# Antibody Fv design against a DUF4404 family protein

The target was a DUF4404 family protein from Actinomadura geliboluensis.

Target sequence: MVENFNFHGQTTFINRPVDTVIQDFQNTHSALAGQEHLAELLRLVLSSADLPDEDKEEAANVIQGVAVDLDRAEPDQAAAKTKLEMLRTGLAQAADIAGPASTILASILGALGA

Starting Fv, numbered sequentially along each chain: VH: DVQLQESGPGLVKPSQSLSLTCSVTGYSFTTYLFDNWIRQFPGNKLEWMGYIDDRGTTIYNPSLKNRVSITRDTSKNQFFLKLNSVTAEDTARYYCTRTIGDFDYWGQGTLVTVSA VL: DIVMTQSQKFMSTSVGDRVSITCKASQNILSLLAWYQQKPGQSPKLLIYSASSRQTGVPDRFTGSGSGTDFTLTINNMKSEDLADYFCQQDYSFHRTFGAGTKLELK

Predicted starting complex, target first:
Amino acid sequence: MVENFNFHGQTTFINRPVDTVIQDFQNTHSALAGQEHLAELLRLVLSSADLPDEDKEEAANVIQGVAVDLDRAEPDQAAAKTKLEMLRTGLAQAADIAGPASTILASILGALGA
Amino acid sequence: DVQLQESGPGLVKPSQSLSLTCSVTGYSFTTYLFDNWIRQFPGNKLEWMGYIDDRGTTIYNPSLKNRVSITRDTSKNQFFLKLNSVTAEDTARYYCTRTIGDFDYWGQGTLVTVSA
Amino acid sequence: DIVMTQSQKFMSTSVGDRVSITCKASQNILSLLAWYQQKPGQSPKLLIYSASSRQTGVPDRFTGSGSGTDFTLTINNMKSEDLADYFCQQDYSFHRTFGAGTKLELK
Repeated sequence: MVENFNFHGQTTFINRPVDTVIQDFQNTHSALAGQEHLAELLRLVLSSADLPDEDKEEAANVIQGVAVDLDRAEPDQAAAKTKLEMLRTGLAQAADIAGPASTILASILGALGA
Repeated sequence: DVQLQESGPGLVKPSQSLSLTCSVTGYSFTTYLFDNWIRQFPGNKLEWMGYIDDRGTTIYNPSLKNRVSITRDTSKNQFFLKLNSVTAEDTARYYCTRTIGDFDYWGQGTLVTVSA
Repeated sequence: DIVMTQSQKFMSTSVGDRVSITCKASQNILSLLAWYQQKPGQSPKLLIYSASSRQTGVPDRFTGSGSGTDFTLTINNMKSEDLADYFCQQDYSFHRTFGAGTKLELK
């Protein structure tokens, strides 16, 4: 049987309580410098009224991917920056969170550009 | 290590335009940054005027939107403020700032007086 | 606009005191709040970002707390070099706004 490839069908964020998702994220990446910014962004995404559930799930997976890229023994900053730029573009469309998302993303991206 | 310095006329007549230059020196990244103008009135009130980001996107204080423009010359590592149709209420100390990540760099500020 | 209110314009204090400066936002701004110190004749200096994170070089006697709408900057063991104006600023909206400031003075 050929499985339909589902990029994130094994993990879902939108069917779990937001506080639980954030706690798990913070526990998983407790040693990562700057993970608090990613956790705040994840909470903002999952709590948005303007993002459809499919977009919340995709953005949450991209945020998790950033954390994974940066939490490697040899951080993959190029991959993380690509994902953060996708978020910067995509989250600008969510009117309720565009402002604060822009602030958080600028903090993360500026730190990596440094 | 990043240093910012404002320059421009200290005295501007009413109804004219105020033009300031911010010169940036020292090591600085050119990506993922925000270049701001902030002014401080007599009595110490601070007002953010706007920024230009690394992509060239400008955002302005709505109360100043029709009078303010911010531009950049990356070849000279400078950014600029133009404020049109000034009145005495525009008398303030004008600061340029650069934000990179969690770091925030300020110039010394330059006093601009609007007087006949 | 998001209005930032610092209810105390002036605070009298003494060296060694614990001082708390408050800031209230007109709406929930999460933890997207900064505290600035401005000494006479100087430009503002960032002390605290993201409500509670100290900027590099800021002594640990400065602490920030709060989230949502109510925020506090606390100075433990006040020193004479801490006499300054203190401003809060929200980074929640594109249109950044500042509180009116709180000036610390000696009794």

All structures and binding outcomes described here were predicted by a model, not measured.

## 1. Heavy R55I and light L32G

The first candidate combined heavy R55I in CDR-H2 with light L32G in CDR-L1. Heavy Arg55 had lain against the like-charged target Arg88, and light Leu32 against target Pro100. Computed binding went down sharply, and no reliable pose emerged. Any relief of charge repulsion was apparently outweighed, though neither replacement could be blamed alone.

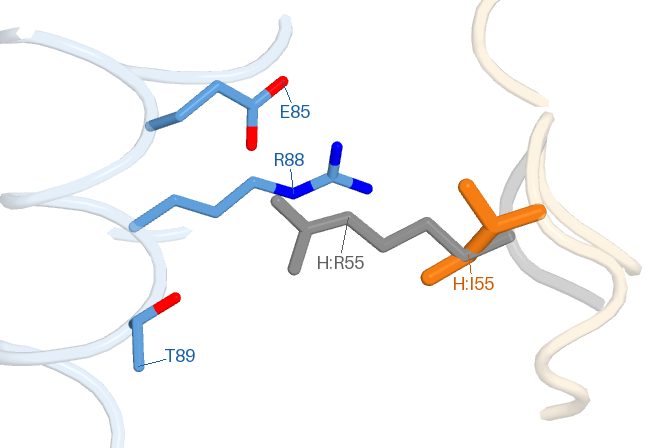
Heavy R55I overlaid on the parent pose, with the old side chain gray, the new one orange, and target Glu85, Arg88 and Thr89 blue. These views use one predicted model apiece and draw its polar contacts as dashes; the discussion ignores those that don't recur across predictions.

## 2. Heavy I100R and light D91G

Heavy I100R changed a CDR-H3 residue with no steady target contact, while light D91G changed a CDR-L3 residue with a backbone hydrogen bond to target Thr103. Computed binding fell steeply. The Fv could not be placed confidently, perhaps because of the bulky new charge or the flexibility of glycine.

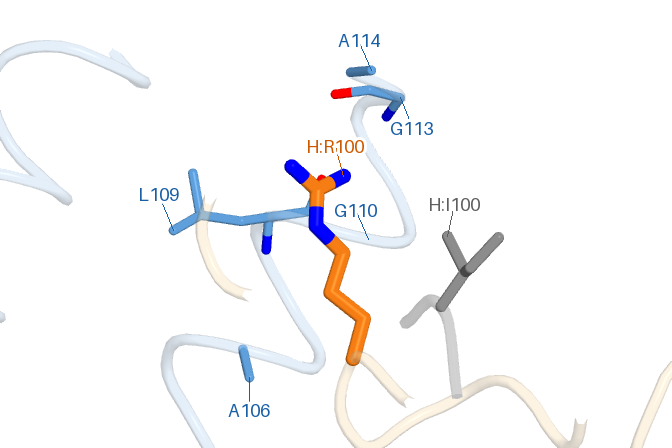
Heavy I100R with target Ala106, Leu109 and Gly110.

## 3. Heavy Y32N and R55M

Heavy Y32N replaced the CDR-H1 tyrosine that hydrogen-bonded to target Glu85 and packed against Leu109, and heavy R55M removed the charge beside target Arg88. This pair sent computed binding far down, leaving the pose uncertain. Loss of the aromatic ring was one plausible cause.

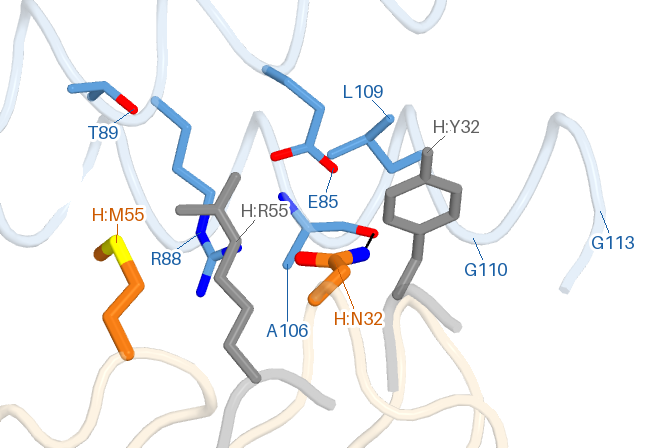
Heavy Y32N and R55M with target Glu85, Arg88 and Leu109.

## 4. Heavy F29I and light L32Q

Heavy F29I altered the CDR-H1 residue resting on target Gly113 and Ala114, and light L32Q the one touching target Pro100. Computed binding went down a long way. No dependable complex was predicted, and either hydrophobic contact might have suffered.

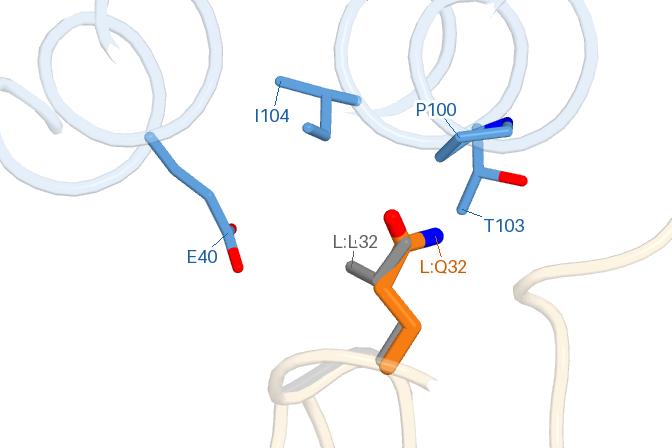
Light L32Q overlaid on the parent pose, with target Pro100, Thr103 and Ile104.

## 5. Light D91L

Light D91L exchanged the aspartate that made the backbone hydrogen bond to target Thr103. Computed binding went up, and this candidate became the parent sequence. Leucine kept the bond, and light Leu32 gained packing against Thr103. The bond evidently needed no carboxylate, and a nonpolar side chain may have been easier to bury beside the target helix.

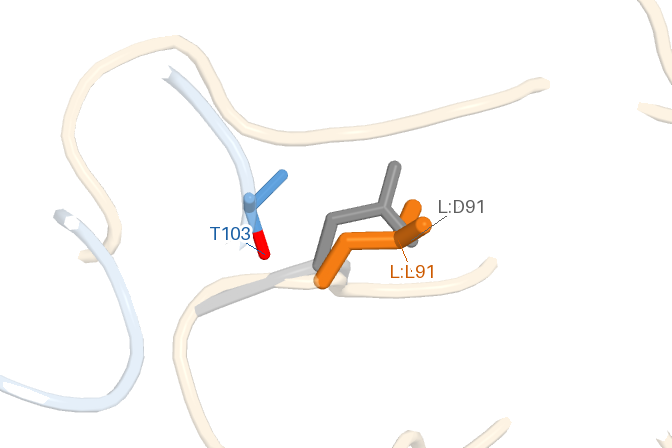
Light D91L with target Thr103.

## 6. Light F94Q

In CDR-L3, light F94Q replaced a ring that covered target Ala98, Gly99 and Ser102. Computed binding rose, so the replacement was carried forward. Glutamine only grazed Gly99, and the contacts did not explain the gain. A polar group may simply have suited a partly exposed site.

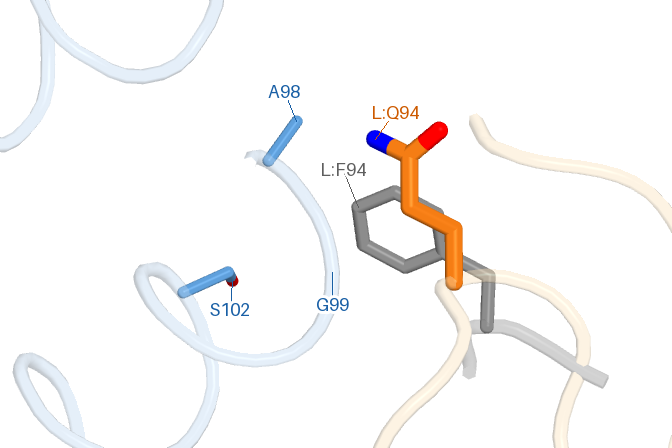
Light F94Q with target Ala98, Gly99 and Ser102.

## 7. Light L30H

Light L30H changed a CDR-L1 leucine that leaned on target Glu40 and Leu44 in the parent sequence. With histidine there, computed binding went down. The new residue retained Leu44 but lost Glu40, and its flat, polar ring possibly fitted less well than an aliphatic group.

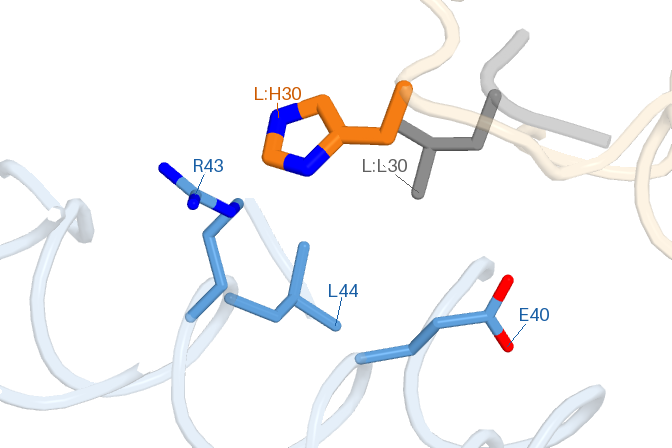
Light L30H with target Glu40, Arg43 and Leu44.

## 8. Heavy Y32Q and light L32Q

This candidate paired heavy Y32Q with light L32Q. The tyrosine had hydrogen-bonded to target Glu85 and packed against it and Leu109, while the leucine had covered target Pro100, Thr103 and Ile104. A large drop in computed binding followed, without a trustworthy pose. Flexible amides were probably poor substitutes at one or both sites.

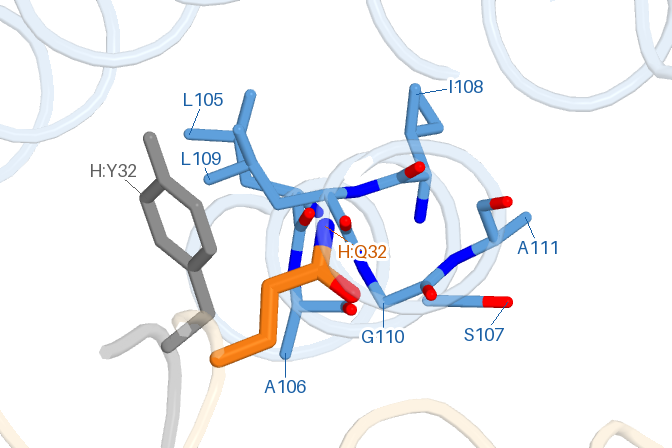
Heavy Y32Q overlaid on the parent pose, with target Leu105, Ala106 and Leu109.

## 9. Light L30I

Light L30I swapped the leucine on target Glu40 and Leu44 for its isomer. Computed binding held about level, and the parent sequence was retained. Isoleucine merely brushed Glu40, suggesting that close packing there was dispensable.

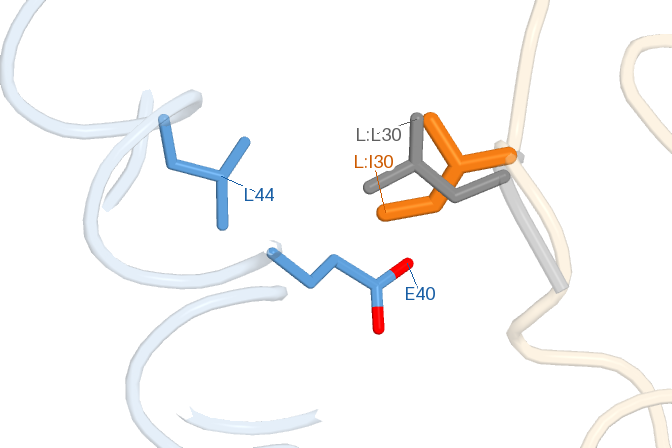
Light L30I with target Glu40 and Leu44.

## 10. Heavy L33S and light L30I

Heavy L33S, at a CDR-H1 position without steady target contact, accompanied light L30I, at the leucine touching target Glu40 and Leu44. Computed binding went up, and both entered the parent sequence.

Heavy Ser33 made no lasting contact either, and light Ile30 just reached target Ile104. However, heavy Thr31 gained packing against target Leu109, and heavy Tyr32 against target Ser102. Since L30I alone had been neutral, the serine probably helped, alone or together with it, by letting CDR-H1 settle differently.

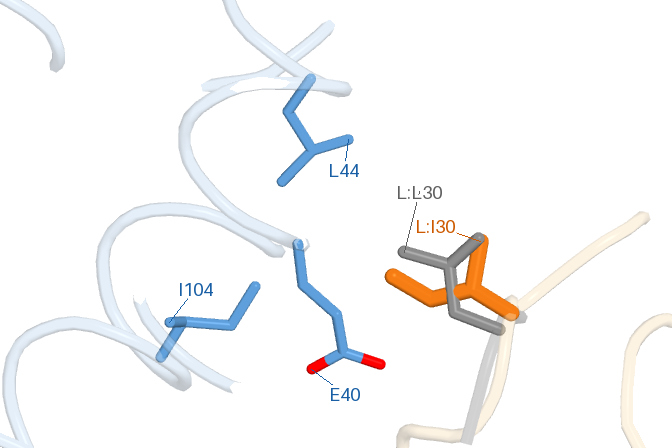
Light L30I with target Glu40, Leu44 and Ile104.

## 11. Heavy F29D and Y32V

Heavy F29D and Y32V replaced two aromatics, the first lying on target Gly113 and Ala114, the second now spanning target Arg88, Ser102, Leu105, Ala106 and Leu109. Computed binding was essentially unchanged, and the pair was not adopted. Heavy Asp29 had no steady partner and heavy Thr31 lost Leu109, but the valine still reached Arg88, Ala106 and Leu109. That smaller hydrophobic footprint may have sufficed, although compensation between the replacements remained possible.

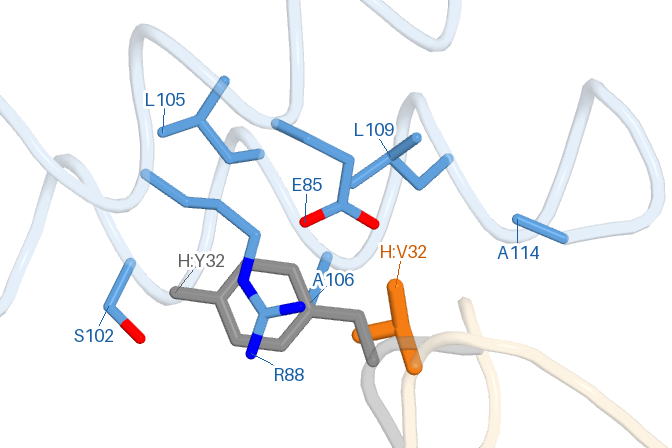
Heavy Y32V with target Arg88, Ser102, Leu105, Ala106 and Leu109.

## 12. Heavy G101Q and light L32M

Heavy G101Q added a side chain where CDR-H3 skimmed target Ala106, Ser107 and Gly110, and light L32M lengthened the residue on target Pro100, Thr103 and Ile104. Computed binding dropped heavily, and the placement became unreliable. Glutamine might have crowded the helix, or methionine might have fitted the leucine's site poorly.

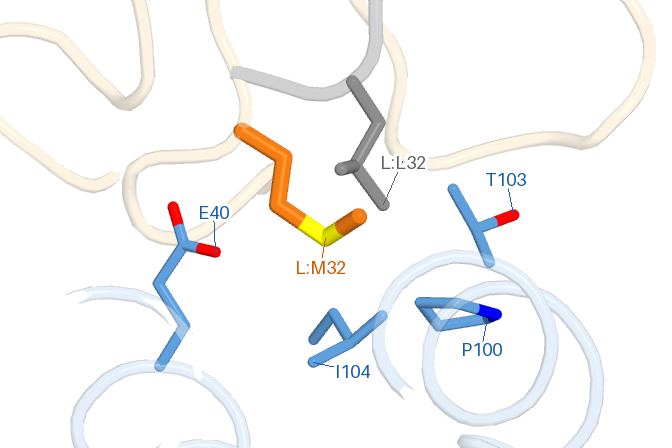
Light L32M with target Pro100, Thr103 and Ile104.

## 13. Heavy D54E

Heavy D54E added one methylene to a CDR-H2 acid that formed a salt bridge with target Arg88. It drove computed binding far down. The bridge survived, but heavy Arg55 lost its hydrogen bond to target Thr89, and heavy Thr31 and Tyr32 lost target Leu109 and Ser102, respectively. Accommodating the longer acid probably displaced the neighbouring contacts.

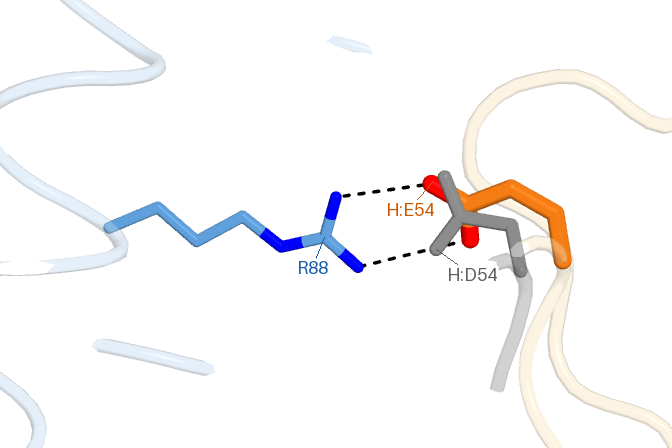
Heavy D54E with target Arg88.

## 14. Light L32H

Light L32H replaced only the leucine against target Pro100, Thr103 and Ile104. Computed binding went down steeply, with no convincing pose. This largely nonpolar patch seemed to prefer leucine to a polar ring, consistent with the earlier paired replacements at this position.

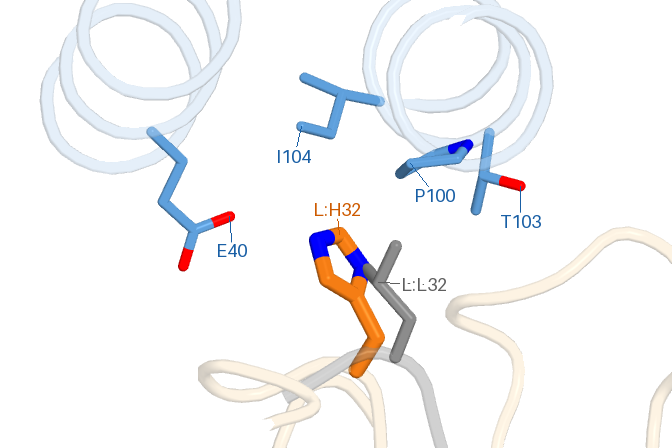
Light L32H with target Pro100, Thr103 and Ile104.

## 15. Light Y92L

Light Y92L substituted the CDR-L3 tyrosine resting on target Pro100. The fall in computed binding was large, and the complex could not be modelled confidently. Aromatic faces pack favorably against proline, an interaction leucine presumably could not reproduce.

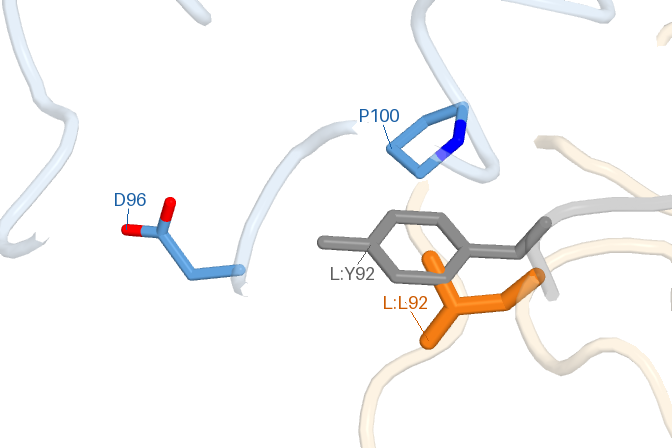
Light Y92L overlaid on the parent pose, with target Asp96 and Pro100.

## 16. Light H95A

Light H95A shortened a CDR-L3 residue that had no persistent target contact. Computed binding went far down. Alanine made no steady contact either, but the pose shifted: heavy Tyr32 gained packing against target Glu85, while heavy Phe29 left target Gly113 and Ala114 and heavy Thr31 left target Leu109. The histidine may have supported the loop or the pairing of the chains.

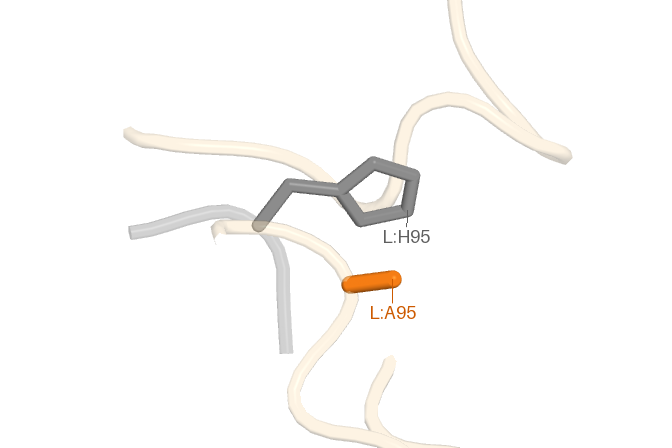
Light H95A, with no target residue near enough to draw.

## What the predictions favored

The best design was candidate 10, which carried heavy L33S and light L30I, D91L and F94Q. Its computed binding was far above that of the starting Fv, and its interface was predicted confidently.

Final sequence: VH: DVQLQESGPGLVKPSQSLSLTCSVTGYSFTTYSFDNWIRQFPGNKLEWMGYIDDRGTTIYNPSLKNRVSITRDTSKNQFFLKLNSVTAEDTARYYCTRTIGDFDYWGQGTLVTVSA VL: DIVMTQSQKFMSTSVGDRVSITCKASQNIISLLAWYQQKPGQSPKLLIYSASSRQTGVPDRFTGSGSGTDFTLTINNMKSEDLADYFCQQLYSQHRTFGAGTKLELK

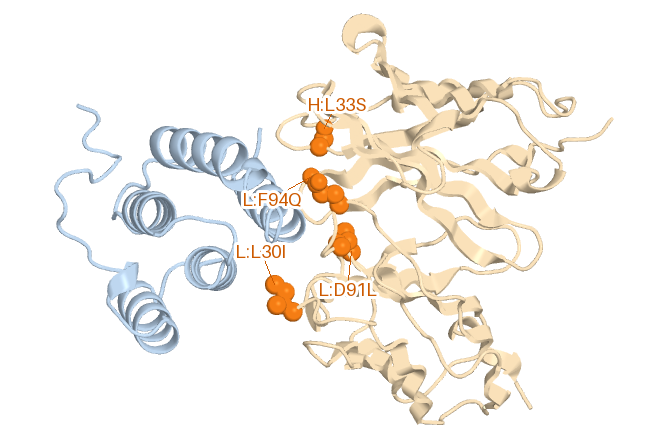
The final complex, with the target pale blue, the binder pale orange and side chains that differ from the start as orange spheres.

On the light chain, the predictions favored leucine at 32 against target Pro100, Thr103 and Ile104, and an aromatic tyrosine at 92 over Pro100. They preferred leucine to aspartate at 91, with the backbone bond to Thr103 intact, glutamine to phenylalanine at 94, and an aliphatic residue at 30.

On the heavy chain, the favored interface held target Arg88 with two short acids, Asp53 and Asp54, while heavy Arg55 formed a salt bridge with target Glu85 and a hydrogen bond to Thr89. Heavy Thr31, Tyr32 and Phe34 covered the helical face around target Ala106 and Leu109, and heavy Asp102 hydrogen-bonded to target Ser107. Heavy position 32 appeared to need hydrophobic surface, although its ring and that of heavy Phe29 could be exchanged together at little predicted cost.

Away from direct contact, the predictions favored heavy Ser33 and light His95. They argued against lengthening heavy Asp54, making light Leu32 polar, or removing the rings of light Tyr92 and His95, and, less certainly because those replacements came in pairs, against amides at heavy 32, uncharged residues at heavy 55 and added bulk at heavy 100 or 101.